Biochemist: A tyrosine stands exposed on a helix of our target, the lysozyme inhibitor LprI-like N-terminal domain-containing protein from Xanthomonas, with glutamines and charged residues nearby. The binder is a 75-residue miniprotein.

Target sequence: MRNSNAIARHRLVWAFIFMTVSTCSTAAAQQSAAQAQALLQQTQQIQQMQQQMQQVQTEQASNGLSAAYLECRKQATGLDERRRCIQREQRVQQDRLDRAYDTLRYRLSGSDRAKLIDAQYTWQQSNAQGEALDKALSRRSQEATLQNAEANLRRIGARADQLEGYARSGH

Starting binder: MRIRVDDDGRVYDFDERPRYFFFYNSEDWIGLEDDDGRFLFYNPDTGESFLFRVDRDNPKESQYLARREFRRALA

Folding the sequences together gives this model.
Amino acid sequence: MRNSNAIARHRLVWAFIFMTVSTCSTAAAQQSAAQAQALLQQTQQIQQMQQQMQQVQTEQASNGLSAAYLECRKQATGLDERRRCIQREQRVQQDRLDRAYDTLRYRLSGSDRAKLIDAQYTWQQSNAQGEALDKALSRRSQEATLQNAEANLRRIGARADQLEGYARSGH
Amino acid sequence: MRIRVDDDGRVYDFDERPRYFFFYNSEDWIGLEDDDGRFLFYNPDTGESFLFRVDRDNPKESQYLARREFRRALA
């Protein structure tokens, strides 16, 4: 009877020591895993932010126009080449705007759809009057005509960017 | 020529029916809406024209879409 009680107490002491050591090792491993997860998550956030910054810089440089247009304009050496760059890009940007409008119009209903229609109607009237004003204030030359066409192209591209942004953010 | 503009800015269409409302005006093109909800874009210098029929339940969207299709036709 004495040896059985002494052995049982001795086993409890050793079991207590082993359990304490195991708990400390597990806690250190869990802290290292938590630190690794935090570093991984921080790295992923930095990468996402860098990608977002590159996208913003690319969008600002293009001002809503395609990379193909920027290259075409960089290489254009005369008014005819410049005109062709603008005409091609006008079709591209008009298609972007039209698709973005159709996407939003189909998704929206009730008063939200009415707000989209009102906004686009108003923008279109303002854009048309801006084109008329540009023509009234400019010289009657091929250069002034192309400058006005480029200004209109950039207005369409900027509006397409806005509508595409709305379409990405909604459900 | 079937389209003419009088001194008061009224526009008469292909059949000499008066068009009472401008909805688009530029140096090259005139946009007209008739009583039947058709939109006509007409260039008096070239004689070119585009005719669109749109939904009258929403006149603002109808004008937006007619001008959209008109610009696509010019591109």

Structural biologist: That tyrosine is the target's Y121. All the structures and binding effects we discuss are computed predictions, with no laboratory measurement behind them.

Biochemist: The first step makes the replacements Y64L+R68N in the binder's helix. What happens?

Structural biologist: Predicted affinity falls sharply, and no reliable pose emerges. Y64 originally lies against the target's Y101, Q120 and Q124, hydrogen-bonding to the glutamines, while R68 pairs with its D98 and D102. Either loss could be responsible.

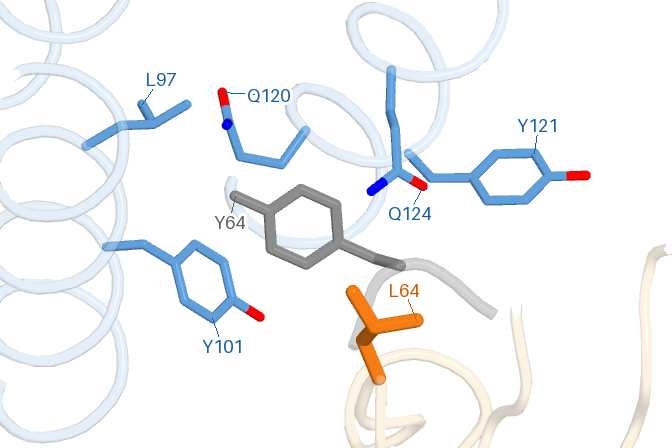
Y64L overlaid on the earlier pose near target Y101, Q120 and Q124, with the old side chain gray, the new orange and target residues blue. Each close-up shows one of several predicted models, with close polar atoms joined by dashes; a bond that most other predictions lack is treated as absent in the text.

Biochemist: What about R67Y, also in the helix?

Structural biologist: It is predicted to be beneficial and enters the working design. Tyrosine gives up arginine's hydrogen bond to target Q125 but still rests on Q124, whose flat amide may suit a ring. The binder's loop also gains contacts, through F21, F23 and Y24, with target Q129, E131 and Q90.

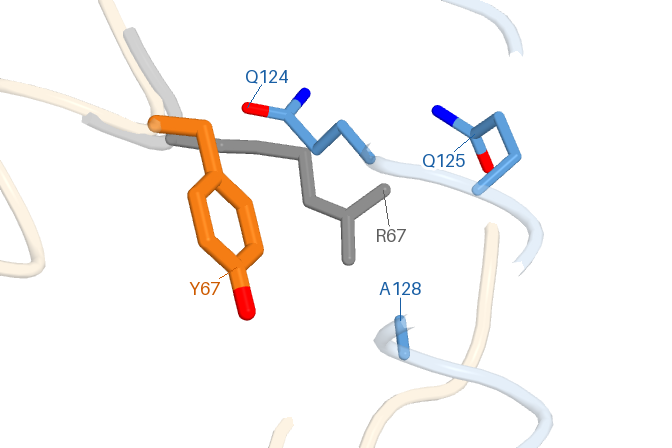
R67Y beside target Q124, Q125 and A128.

Biochemist: And Q63M?

Structural biologist: Predicted affinity is lower. This helix glutamine both touches target Y121 and hydrogen-bonds to it. Methionine keeps only the packing, suggesting that the polar tip matters.

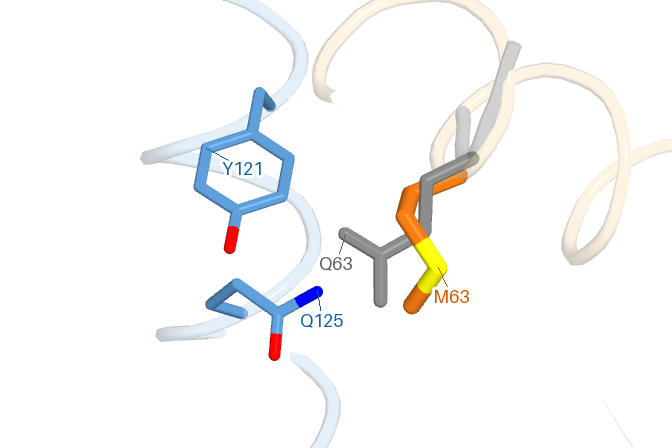
Q63M with target Y121 and Q125.

Biochemist: How does N25V+Y64T fare?

Structural biologist: It is expected to be a much weaker binder. Loop position 25 only grazes the target either way. Threonine at 64 loses the ring's packing and its hydrogen bond to target Q120, and the pose shifts. That seems the likelier cause, though the pair leaves it unproven.

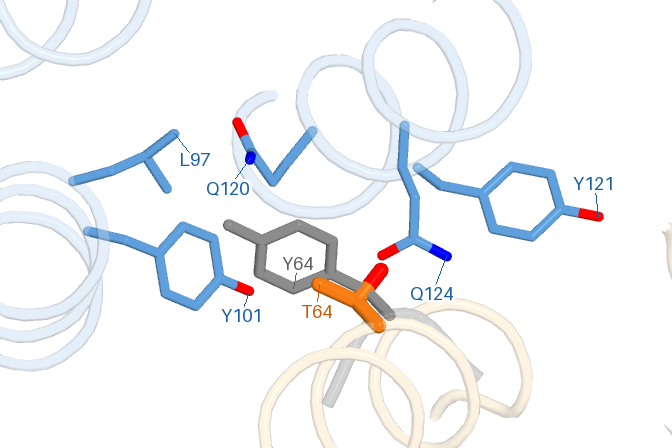
Y64T among target Y101, Q120, Y121 and Q124.

Biochemist: What does E61L do?

Structural biologist: Predicted affinity decreases. From the binder's helix, E61 hydrogen-bonds to target Y101, forms a salt bridge with R105 and leans on I117. Leucine packs against R105 and I117 in a shifted pose, but apparently cannot make up for the polar bonds.

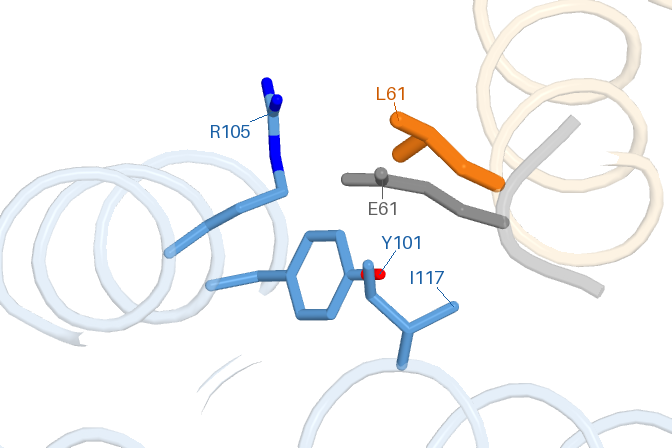
E61L facing target Y101, R105 and I117.

Biochemist: And L65D, a helical turn along?

Structural biologist: It is predicted to be deleterious. Leucine only brushes target Y101, whereas aspartate forms a salt bridge with R105. However, binder R68 now sits near that same positive charge, and binder Y24 and N58 lose contacts, which may outweigh the gain.

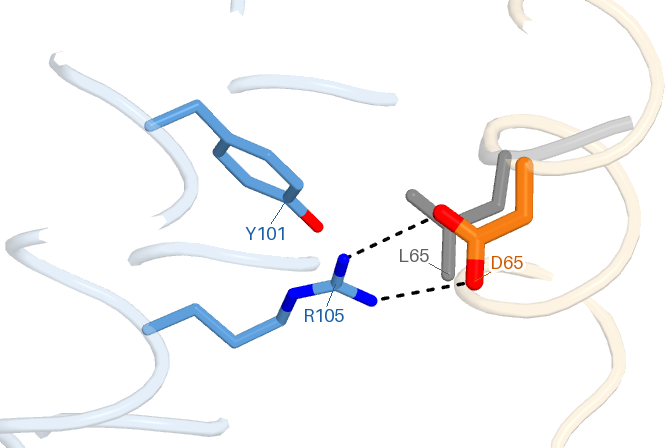
L65D near target Y101 and R105.

Biochemist: What happens with E61K?

Structural biologist: Predicted affinity is far lower, with no dependable pose. Lysine replaces the acid that pairs with target R105, so repulsion plausibly adds to the loss of the salt bridge.

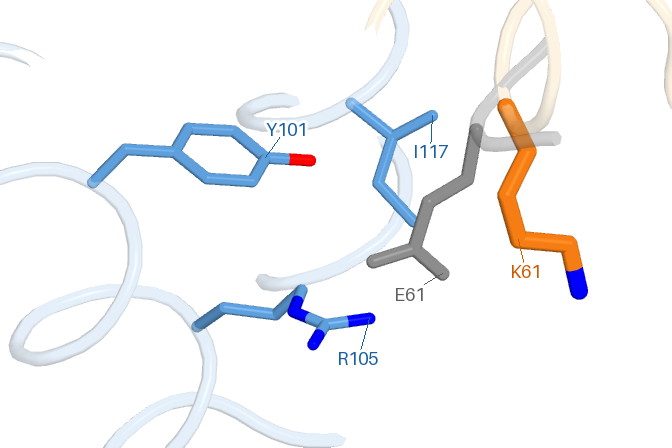
E61K with target Y101, R105 and I117.

Biochemist: How about F22P+Y24L, in the loop?

Structural biologist: The pair is predicted to be advantageous, and both join the working design. Position 22 goes from grazing target A128 to grazing Y121, and position 24 loses its hydrogen bond to Q90. The pose shifts, and binder F23 leaves target E131 and K135 to settle on Y121, Q124 and Q125. That new seat may explain the gain, but neither replacement can be credited alone.

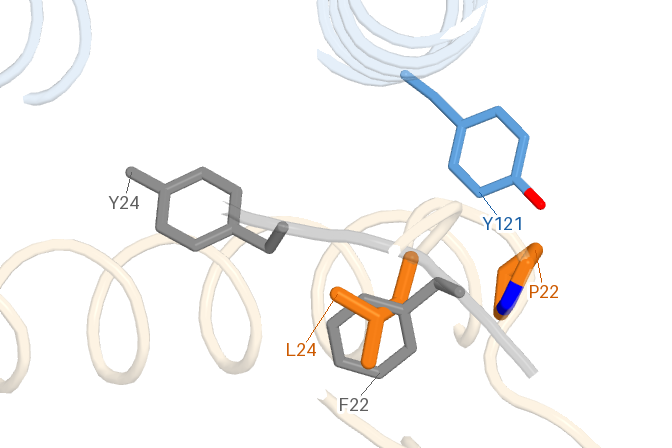
F22P+Y24L near target Y121, with the old binder overlaid on the new pose.

Biochemist: And N25D, in the same loop?

Structural biologist: Predicted affinity increases, so the working design takes it up. Asparagine and aspartate both rest on target A132, and no new salt bridge appears. The contacts leave this gain unexplained.

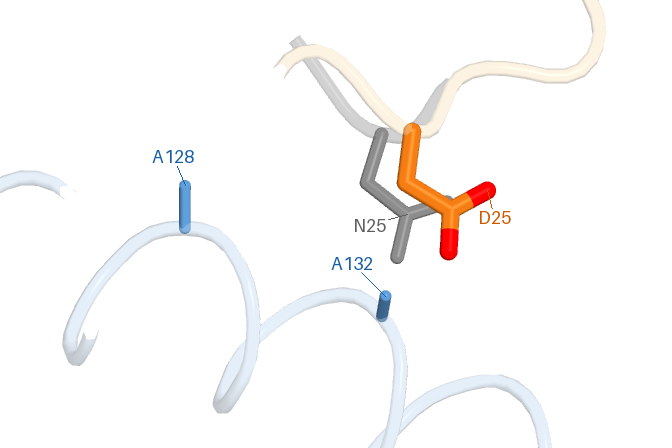
N25D beside target A128 and A132.

Biochemist: What of L24F next door?

Structural biologist: It is expected to be a weaker binder. Neither side chain touches the target consistently, so the interface offers no clear reason.

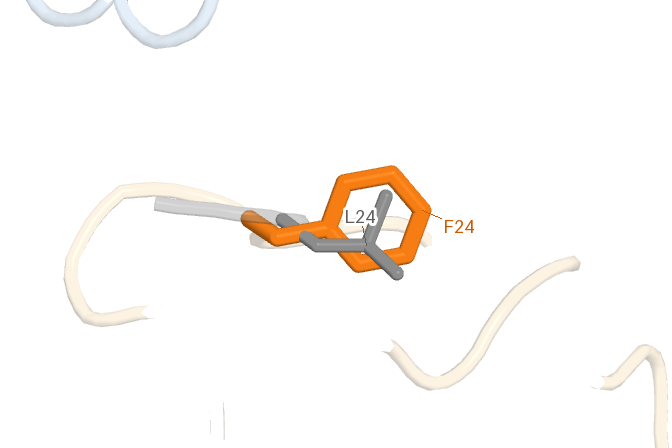
L24F, with no target residue near enough to draw.

Biochemist: What does Y64S do?

Structural biologist: It is predicted to be severely damaging, and no trustworthy pose remains. This step changes Y64 alone. Serine has a hydroxyl but cannot span target Y101, Q120 and Q124. The earlier leucine and threonine variants also fit a need for the large ring.

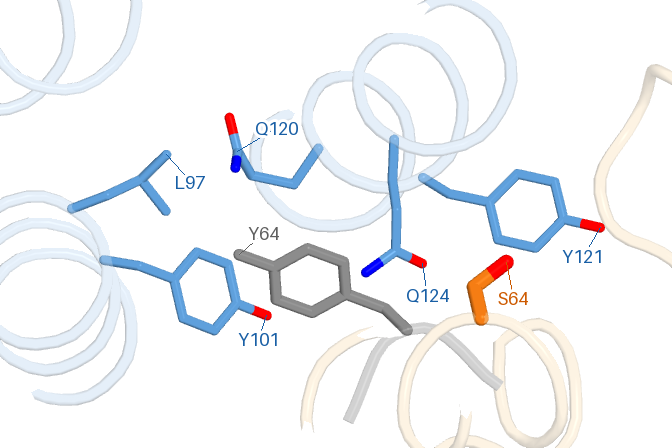
Y64S overlaid on the earlier pose among target Y101, Q120 and Q124.

Biochemist: And A75L, at the binder's C-terminus?

Structural biologist: Predicted affinity drops steeply. Alanine scarcely reaches target R91, while leucine packs on Q90, R91 and Q94 and adds a backbone hydrogen bond to R91. Meanwhile binder F23 loses its hold on target Y121 and Q124, so contact at the edge may come at the center's expense.

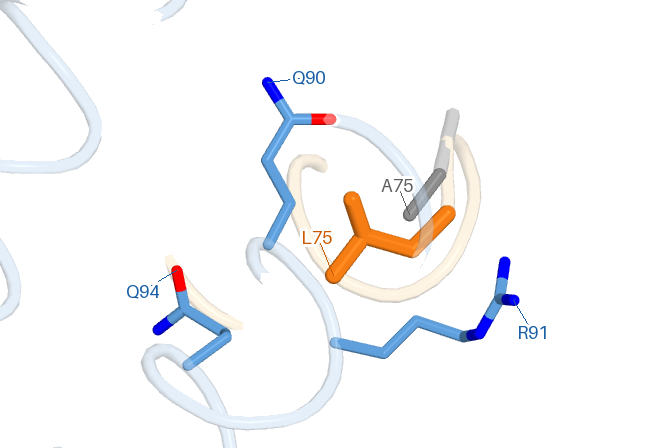
A75L against target Q90, R91 and Q94.

Biochemist: How does K60F come out?

Structural biologist: Predicted affinity is lower. Both side chains lie against target Y121 from the binder's helix, but only lysine can form the salt bridge with D118, which is probably what is missed.

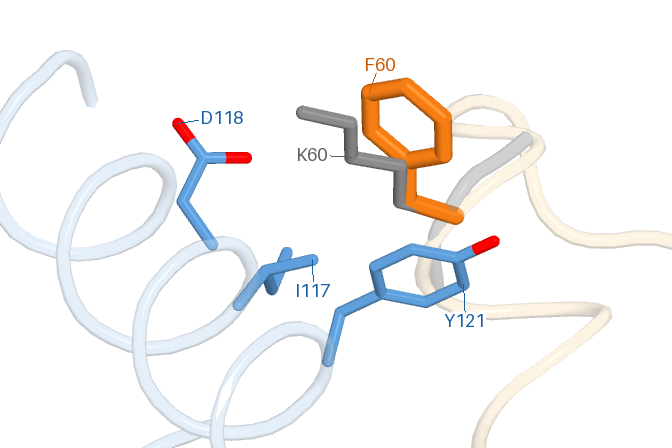
K60F near target I117, D118 and Y121.

Biochemist: What about G31M+Q63V?

Structural biologist: The pair is predicted to be strongly deleterious. Position 31, in a strand, has no stable target contact before or after. Valine at 63, like methionine, touches target Y121 without the hydrogen bond, and binder F23 loses its packing there. Methionine at 31 might also disturb the fold, so the blame cannot be divided.

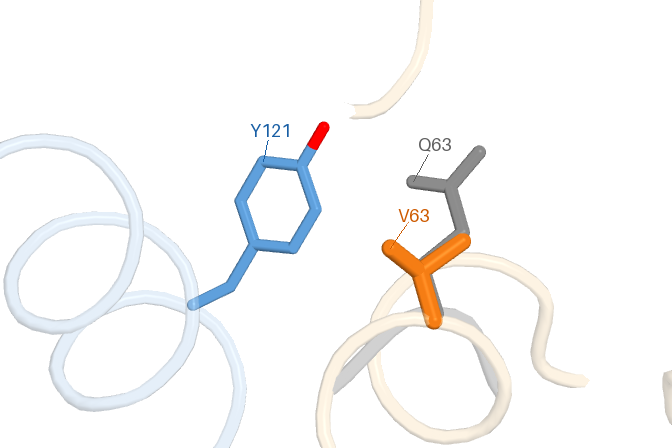
Q63V beside target Y121.

Biochemist: And E61P?

Structural biologist: It is expected to be a far weaker binder, without a credible pose. Proline cannot supply glutamate's bonds to target Y101 and R105, and it may distort the helix too. Every replacement tried here removes the acid and lowers predicted affinity.

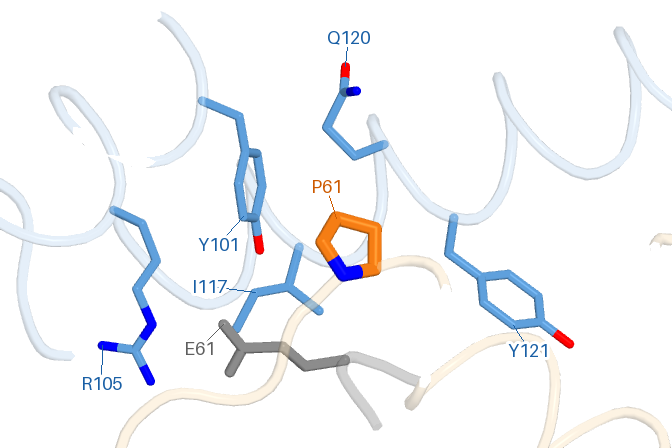
E61P overlaid on the earlier pose near target Y101, R105 and I117.

Biochemist: What follows from R71F?

Structural biologist: Predicted affinity decreases greatly. Arginine reaches from the helix to form a salt bridge with target E131, while phenylalanine finds no lasting partner. This spot appears to call for positive charge.

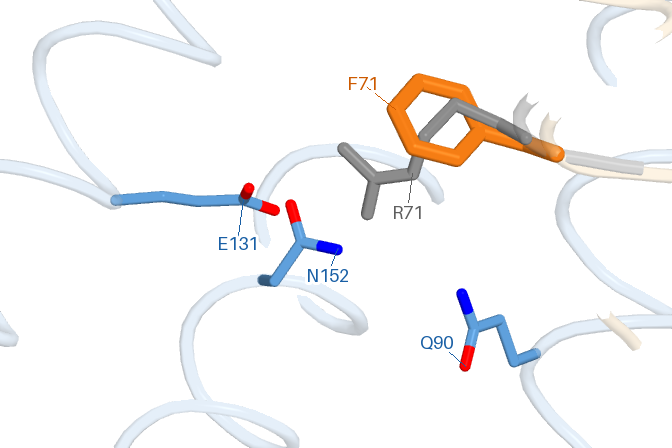
R71F with target Q90, E131 and N152.

Biochemist: And R68E?

Structural biologist: It is predicted to be highly damaging. The salt bridges to target D98 and D102 disappear. Glutamate gains a hydrogen bond to Q94 but sits near D98, where the negative charges presumably repel.

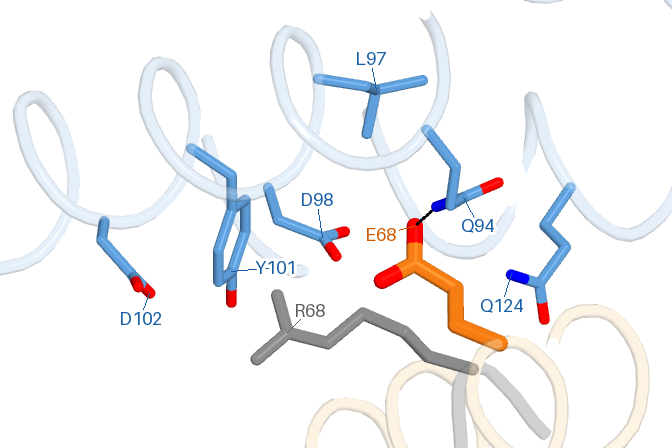
R68E among target Q94, D98 and D102.

Biochemist: Which design comes out best overall?

Structural biologist: The one carrying F22P+Y24L+N25D+R67Y. Its predicted affinity is far higher than the starting binder's, and its interface is modelled with confidence.

Final binder: MRIRVDDDGRVYDFDERPRYFPFLDSEDWIGLEDDDGRFLFYNPDTGESFLFRVDRDNPKESQYLAYREFRRALA

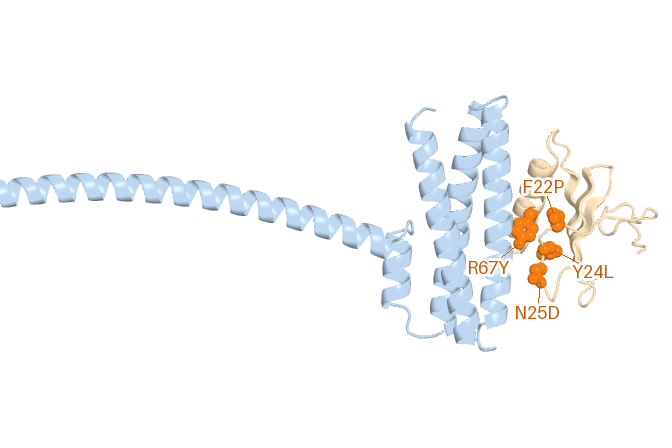
The final complex, with the target pale blue, the binder pale orange and side chains that differ from the start as orange spheres.

Biochemist: So what does this target want from a binder?

Structural biologist: The predictions favor a helix with an aromatic center and matched charges around it. The binder's Y64 lies across target Y101, Q120 and Q124, its Y67 covers Q124 and A128, and its Q63 hydrogen-bonds to Y121. Position 61 needs an acid for target Y101 and R105. Basic side chains suit 60, facing target D118; 68, facing D98 and D102; and 71, facing E131. Binder R72 pairs with target D95 and D98, though no step tests it. In the loop, the favored arrangement has P22 with L24, D25, and F23 resting on target Y121, Q124 and Q125.

The predictions argue against shrinking Y64, reversing the charge at 61 or 68, and trading the polar partners at 60, 61, 63 or 71 for hydrophobic ones. They also disfavor aspartate at 65 and leucine at 75, where new contacts come with losses elsewhere.